Scientist: The target is a bacterial DUF2158 domain-containing protein: MEYSIGEIVQLKSGGPQMTVQRIIGSDSFNLIIKAADEFMKTQGFKEGDIVCQWFNGNKLESGTFKAEGLKKPE

The starting binder is a nanobody, numbered sequentially rather than by an antibody scheme: QWQLVESGGGLVQAGGSLRLSCTASGFTVSDYIMGWYRQTAGNEREWVAFIFPNGGTYYADSVKGRFTISRDNAKNTVYLQMNSLKPEDTAVYYCATFDILLGTILSWGQGTPVTVSS

Co-folded model of the target and the binder:
């Protein structure tokens, strides 16, 4: 399943709708983002992992998810 | 609350050196990507150098070999050692904290002006 920045997704297991903010290892002309992705890969993240944000009440939270565990809302 | 306070700017002759300091409060600098940006009047801020949690460093081509970013975790402080300064290095220098997950700047300092005279 392919996702795009700005897209709304959910975990297949349930939970809130989330906004895709970044895709690890996607091409970027921004050097700091490219370097950040390389650092994340040294920490066990993989290319294609999806960084999302969502609200928990008024609190904005973020997390990184494998694309295989996400779905588009119906 | 998160704060970044820069110091060490001033007037220096071309070929001279300055060391900028950025002391953080409210968070631990070694947990984040920390960086230095600079801005001349009428232009966008440009990145200069950044240091990653693992200690890796990156530099803009215009400053490689002349500037060194480092940090002192005990003092919660990031440094920019600027050597062989040129008039082109004249700018306001800003310390910044970058969120690795979001790919955005979380916090900026107020800036410290550097003037390099010929």
């Amino acid at each position: 399943m392919e996702y795009s920045i700005g897209e709304i997704v959910q975990l297949k297991s349930g939970g809130p709708q989330m906004t895709v903010q970044r895709i690890i290892g996607s091409d970027s002309f921004n050097l700091i983002i490219k370097a950040a992705d390389e650092f994340m890969k040294t920490q066990g993240f993989k290319e294609g992992d999806i960084v999302c944000q969502w609200f928990n009440g008024n609190k904005l939270e973020s997390g990184t998810f494998k694309a295989e565990g996400l779905k588009k809302p119906e | 609350q998160w704060q970044l306070v820069e110091s060490g700017g001033g007037l220096v002759q071309a070929g001279g050196s300055l060391r900028l300091s950025c002391t953080a409060s409210g968070f631990t600098v070694s947990d984040y990507i920390m960086g230095w940006y600079r801005q001349t009047a009428g232009n966008e801020r440009e990145w200069v150098a950044f240091i990653f949690p693992n200690g890796g460093t990156y530099y803009a081509d215009s400053v490689k070999g002349r500037f060194t970013i480092s940090r002192d975790n005990a003092k919660n402080t990031v440094y920019l050692q600027m050597n062989s300064l040129k008039p082109e290095d004249t700018a306001v220098y800003y310390c910044a904290t970058f969120d690795i997950l979001l790919g955005t700047i979380l916090s900026w300092g107020q800036g410290t002006p550097v003037t390099v005279s010929s």

Where do they meet?

Colleague: At a largely hydrophobic helical surface of the target, including L31, I32, I33, A35, A36, F39 and M40, beside strand residues Q21, R22, V51 and Q53. All structures and binding effects here are predictions, with no laboratory measurement behind them.

Scientist: In the binder, do I to F at position 33, M to L at 34 and F to L at 98 improve affinity?

Colleague: No, predicted affinity is poorer. In the parent sequence, our best so far, F98 rests against target I32, while positions 33 and 34 contribute little contact. Leucine may cover I32 less well, but the variant has no reliable pose.

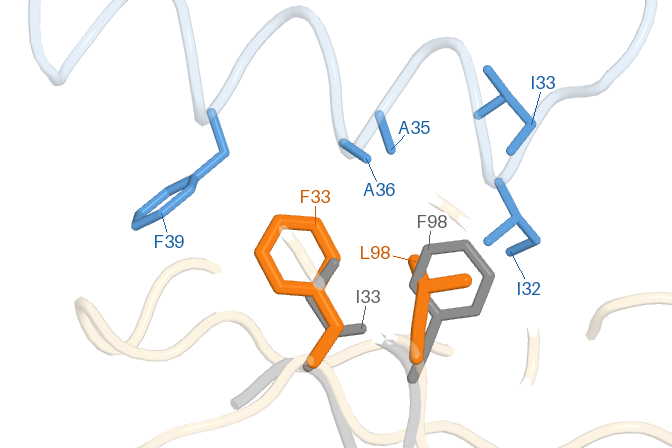
Binder I to F at 33 and F to L at 98 near target I32 and A36, with old side chains gray, new ones orange and target residues blue. Each close-up shows one of several predicted models, with close polar atoms joined by dashes; the discussion ignores those that don't recur across predictions.

Scientist: Would F to T at position 52, Y to F at 58 and G to L at 103 destabilise the complex?

Colleague: Yes, that is the prediction. Binder F52 covers target A35, A36 and F39. The replacements cannot be placed confidently, so the cause stays open.

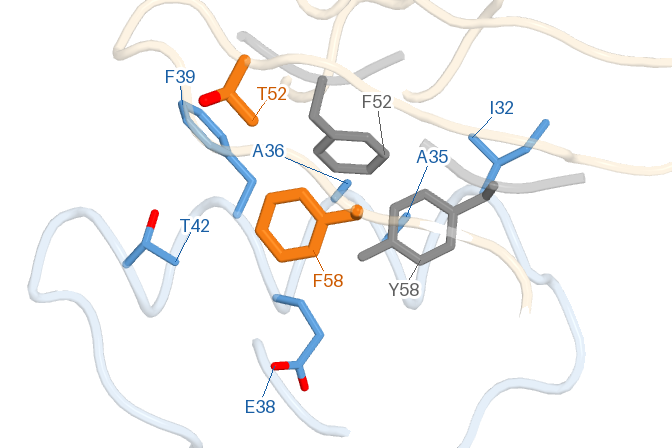
F to T at 52 and Y to F at 58, near target A35, E38 and F39.

Scientist: Keep or cut I to M at position 33, I to V at 100 and L to V at 101?

Colleague: Keep; predicted binding improves greatly. Both valines retain backbone hydrogen bonds to target R22. Position 100 still meets target A36 and F39 but leaves M40 to position 101, and binder M33 only grazes the surface. Smaller side chains may seat the CDR3 loop better, though no substitution is isolated.

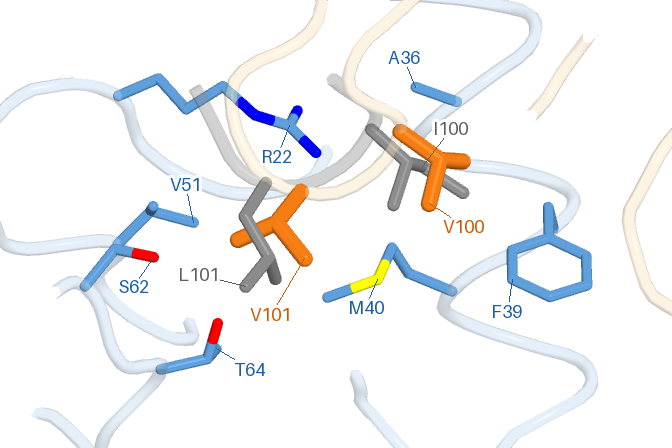
L to V at 101 and I to V at 100, near target R22, F39 and M40.

Scientist: Does this new parent gain affinity from F to Y at position 50, Y to L at 58 and F to W at 98?

Colleague: No, computed affinity falls. Tryptophan reaches beyond target I32 to I33 and A36, but position 50 loses target A35, and 58 remains peripheral. Wider contact need not mean better fit.

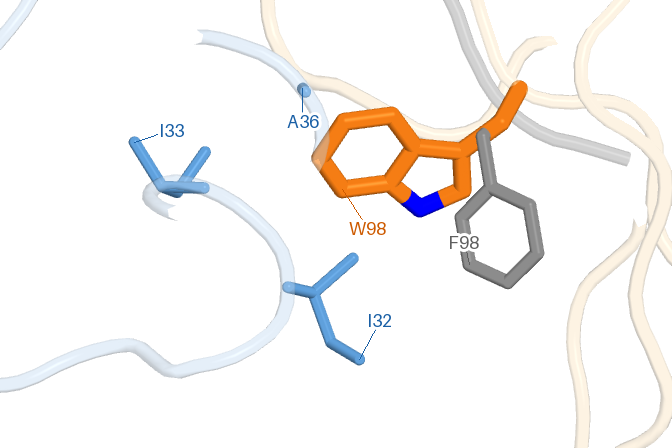
F to W at 98, near target I32, I33 and A36.

Scientist: Would you expect Y to I at position 58, L to E at 102 and G to Y at 103 to destabilise the complex?

Colleague: Yes, severely in the prediction, with no dependable pose. Binder L102 lies against target Q21 and Q53, and G103 skims the helix. Charge or a large ring may fit poorly there.

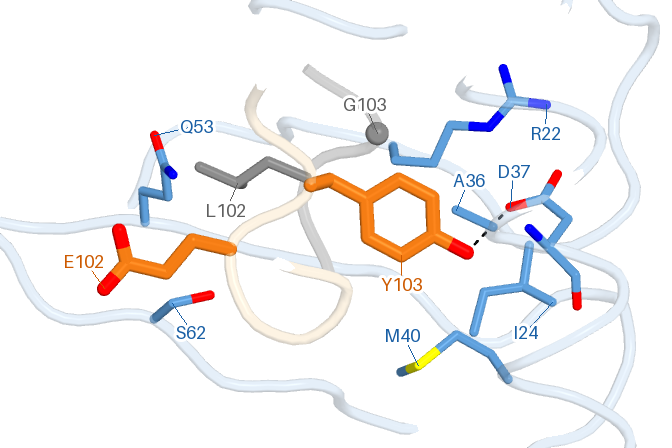
G to Y at 103 and L to E at 102, near target R22 and Q53.

Scientist: Your call on F to E at position 98, V to W at 101 and I to M at 105?

Colleague: Cut; modelled binding is far worse. The pose is uncertain, but a carboxylate beside hydrophobic target I32 and a bulky ring beside M40 are plausible liabilities.

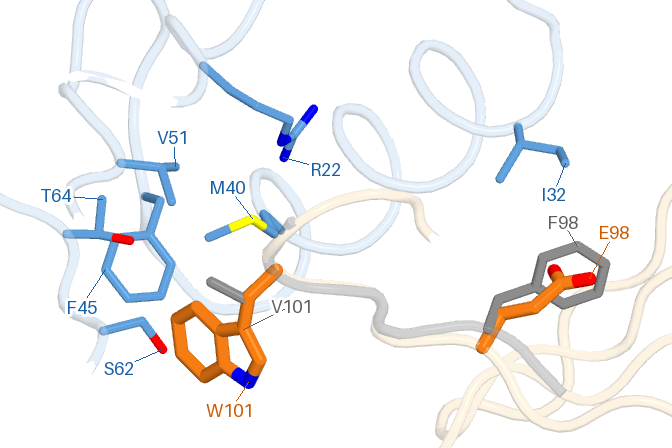
V to W at 101 and F to E at 98, near target I32 and M40.

Scientist: Is affinity better with M to F at position 33, N to Y at 54 and V to F at 100?

Colleague: No, it is predicted to be much poorer. Binder N54 and V100 already touch target F39, so added rings might crowd it, though no trustworthy structure shows this.

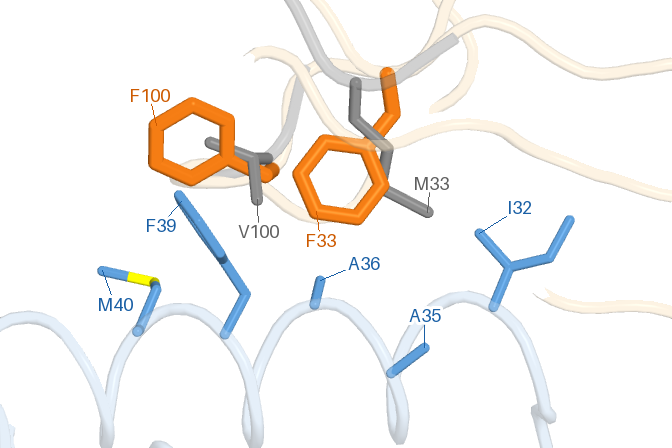
V to F at 100 and M to F at 33, near target A36 and F39.

Scientist: Would F to Y at position 52, P to I at 53 and F to Y at 98 weaken the complex?

Colleague: Yes, expected stability drops sharply, leaving the pose unresolved. Binder F52 and P53 meet target F39, and F98 meets target I32. Burying hydroxyls or losing proline's rigidity could be costly.

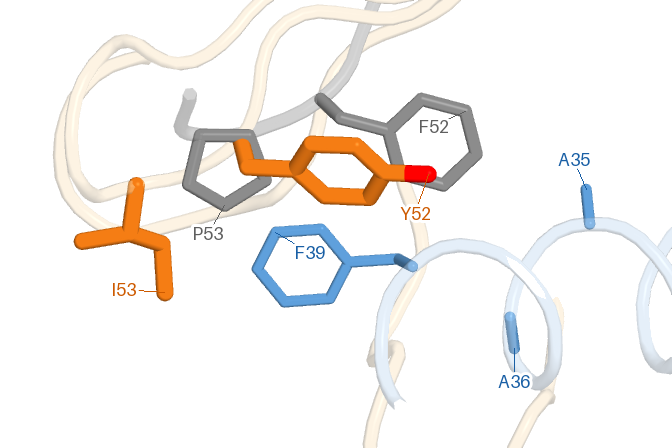
F to Y at 52 and P to I at 53, near target A35 and F39.

Scientist: Keep or cut G to A at position 103, T to R at 104 and I to L at 105?

Colleague: Keep; predicted binding improves, giving a new parent sequence. Alanine's methyl settles against target R22, I32 and I33, which glycine only brushes. Arginine adds a hydrogen bond to target Q21, while 105 still lacks a steady partner. Either gain could matter.

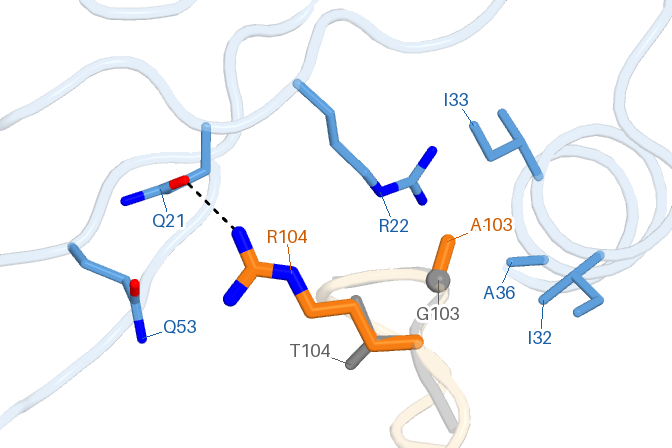
G to A at 103 and T to R at 104, near target Q21, R22 and I33.

Scientist: Do Y to H at position 58, V to F at 101 and L to V at 102 raise affinity?

Colleague: No, computed affinity is far poorer. All three positions keep their partners, and histidine adds a hydrogen bond to target E38, so the contacts don't explain this step.

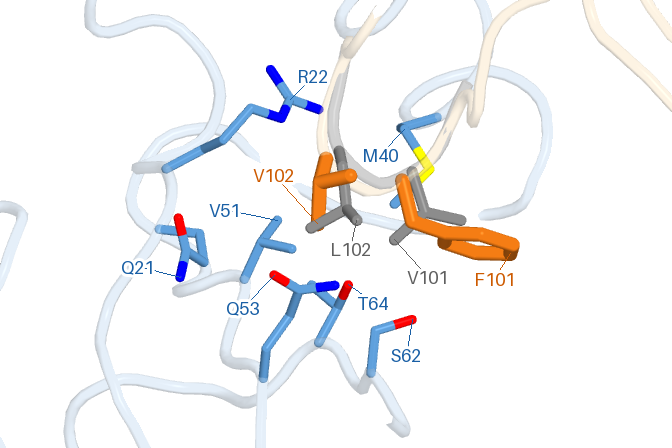
V to F at 101 and L to V at 102, near target Q21, M40 and Q53.

Scientist: Would M to F at position 33, V to Y at 101 and R to S at 104 destabilise the complex?

Colleague: Yes, a large loss is predicted. Phenylalanine gains contact with target A35 and A36, and tyrosine retains target R22 and M40, but the short serine loses the bond to target Q21. That loss or the bulk at 101 may be responsible.

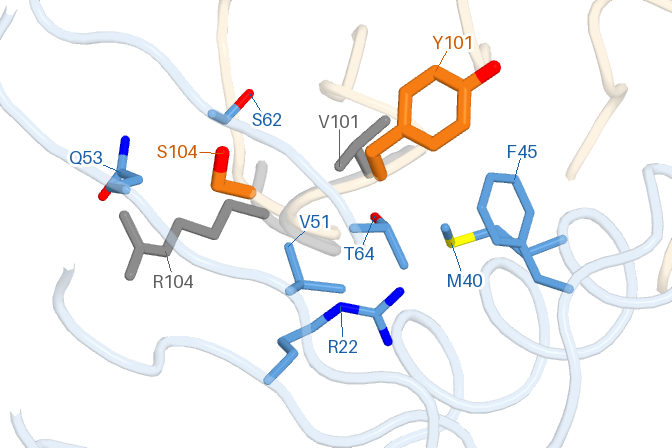
V to Y at 101 and R to S at 104, near target R22 and M40.

Scientist: Your call on F to L at position 52, F to W at 98 and R to P at 104?

Colleague: Cut; expected binding is much worse, without a credible pose. Proline cannot replace arginine's bond to target Q21 and may distort the loop, while packing at target F39 and I32 could also change.

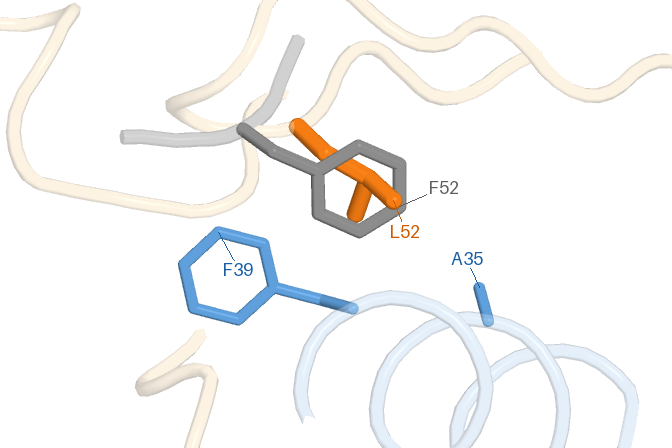
F to L at 52, near target A35 and F39.

Scientist: Does affinity improve with F to L at position 52, V to L at 101 and A to G at 103?

Colleague: No, modelled affinity falls steeply. Position 52 keeps its partners and 101 extends to target V51 and S62, but glycine gives up close packing against target R22, I32 and I33. This hints that alanine's methyl matters.

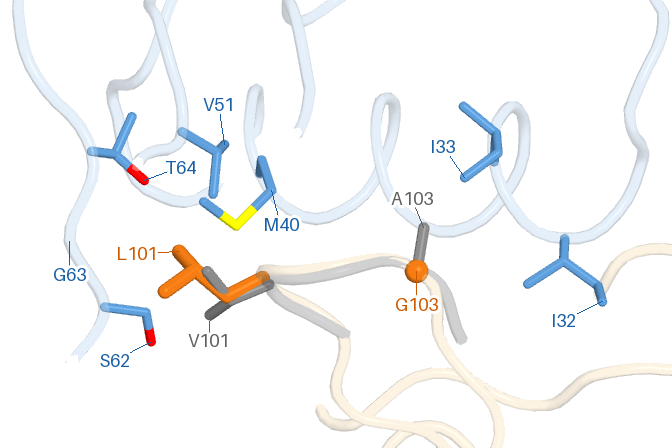
V to L at 101 and A to G at 103, near target I32, I33 and V51.

Scientist: Would V to I at position 100, V to Y at 101 and L to E at 102 loosen the complex?

Colleague: Yes, it is predicted to be far less stable. Position 100 trades target A36 for M40, and tyrosine reaches target V51 and S62. Both 102 and 104 lose target Q21, which may outweigh the additions.

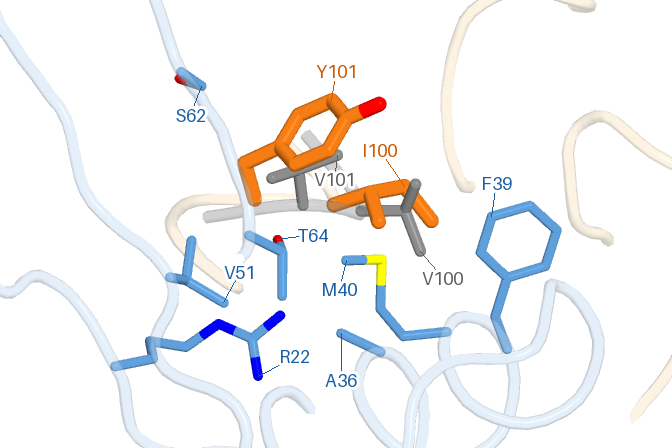
V to Y at 101 and V to I at 100, near target F39, M40 and V51.

Scientist: Keep or cut Y to E at position 58, F to I at 98 and L to E at 102?

Colleague: Cut; computed binding worsens greatly. Isoleucine retains target I32, but 58 slips from target A35 and binder R104 loses its bond. Binder E102 hydrogen bonds to target Q53 and S62, with a backbone bond to Q21, yet these may not repay stripping water from a charge.

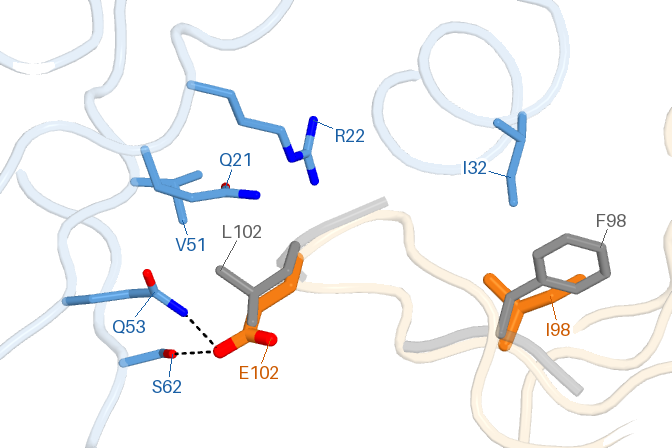
L to E at 102 and F to I at 98, near target I32, Q53 and S62.

Scientist: Do M to D at position 33, Y to T at 58 and V to Y at 100 give better affinity?

Colleague: No, predicted affinity is much poorer, and the placement is unclear. Aspartate would bring charge near target I32 and A36, and tyrosine may overfill valine's space beside target F39.

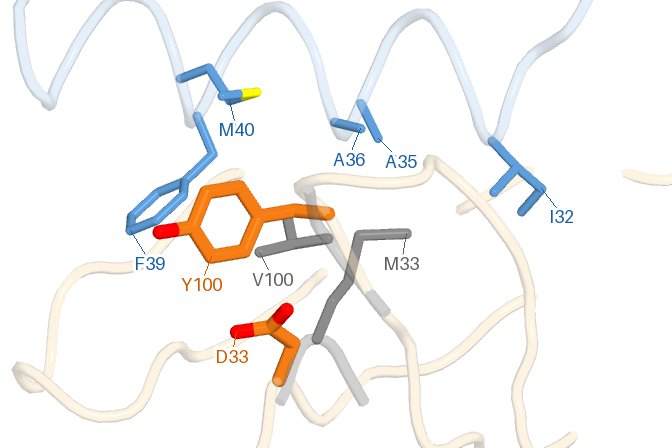
V to Y at 100 and M to D at 33, near target I32, A36 and F39.

Scientist: Would F to N at position 52, Y to V at 58 and V to I at 101 destabilise the complex?

Colleague: No, it is predicted to be stabilised, and this becomes the parent sequence. Asparagine stays against target F39 and hydrogen bonds to the backbone of A35, which a phenyl ring cannot do. Valine touches target L31 as well as A35, and isoleucine preserves target R22 and M40. Binder M33 also settles onto the helix. The credit belongs to the set.

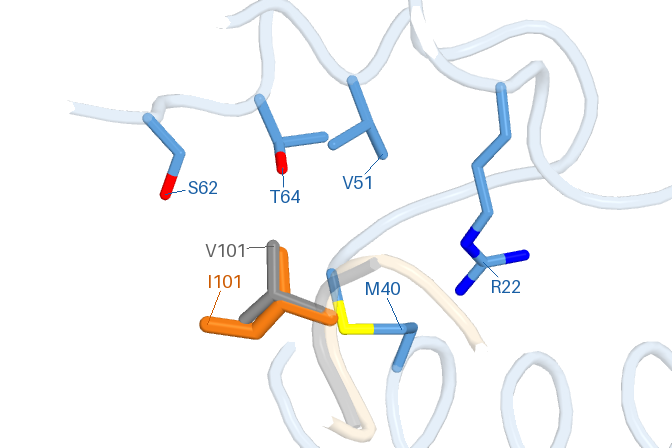
V to I at 101, near target R22 and M40.

Scientist: Your call on Y to R at position 59, A to D at 103 and R to G at 104?

Colleague: Cut; modelled binding is far weaker, with no reliable pose. Binder Y59 is marginal, but aspartate would put charge beside target I33, and glycine removes the side chain bonding to target Q21. Either could hurt.

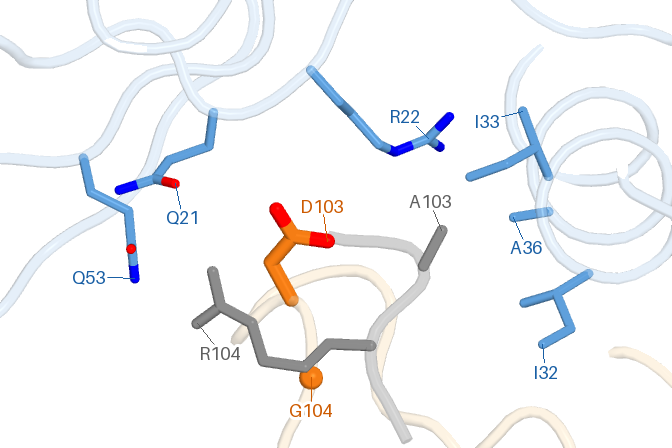
A to D at 103 and R to G at 104, laid onto the parent's pose near target Q21, R22 and I33.

Scientist: Is affinity higher with F to Y at position 50, N to V at 52 and F to A at 98?

Colleague: No, expected affinity is far lower. Position 50 loses target A35, valine cannot make asparagine's hydrogen bond, and binder V100 loses its backbone bond to target R22. Alanine still touches target I32 but offers less surface. These losses may add up.

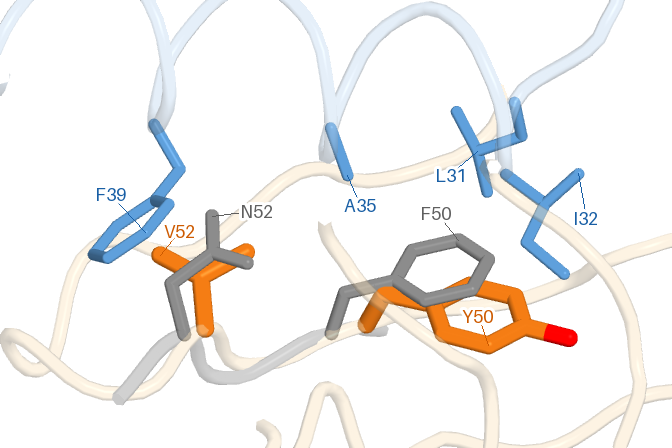
F to Y at 50 and N to V at 52, near target L31, A35 and F39.

Scientist: Which design is best overall?

Colleague: The one carrying M33, N52, V58, V100, I101, A103, R104 and L105, predicted with a confident interface to bind far better than the start: QWQLVESGGGLVQAGGSLRLSCTASGFTVSDYMMGWYRQTAGNEREWVAFINPNGGTVYADSVKGRFTISRDNAKNTVYLQMNSLKPEDTAVYYCATFDVILARLLSWGQGTPVTVSS

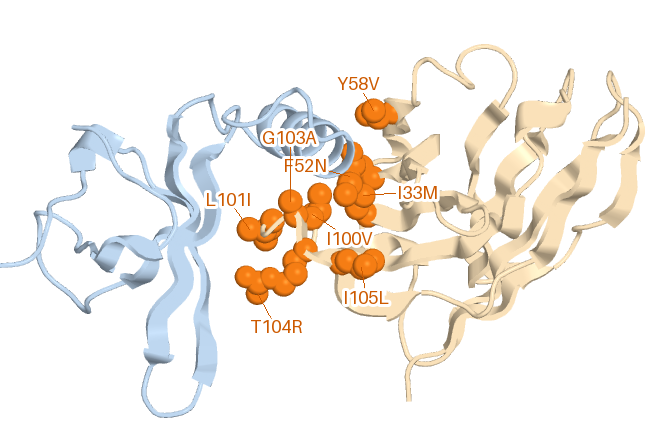
The final complex, with the target pale blue, the binder pale orange and side chains that differ from the start as orange spheres.

Scientist: What does this target want from a binder?

Colleague: The predictions favor hydrophobic cover for target L31, I32, A35 and A36, supplied by binder M33, W47, F50, V58 and F98. Binder N52, P53 and N54 meet target F39, with the asparagines hydrogen bonding to the target's A35 backbone and T42.

In CDR3, they favor aliphatic V100 and I101 against target F39 and M40, with backbone bonds to R22. Next come leucine at 102 against target Q21 and Q53, a small alanine at 103 against target R22 and I33, and arginine at 104 reaching target Q21.

They disfavor variants with aromatics at 100 or 101, acids at 33, 102 or 103, or replacements for binder F50, F98 or R104. Since every step bundles substitutions, each single-position preference remains an inference.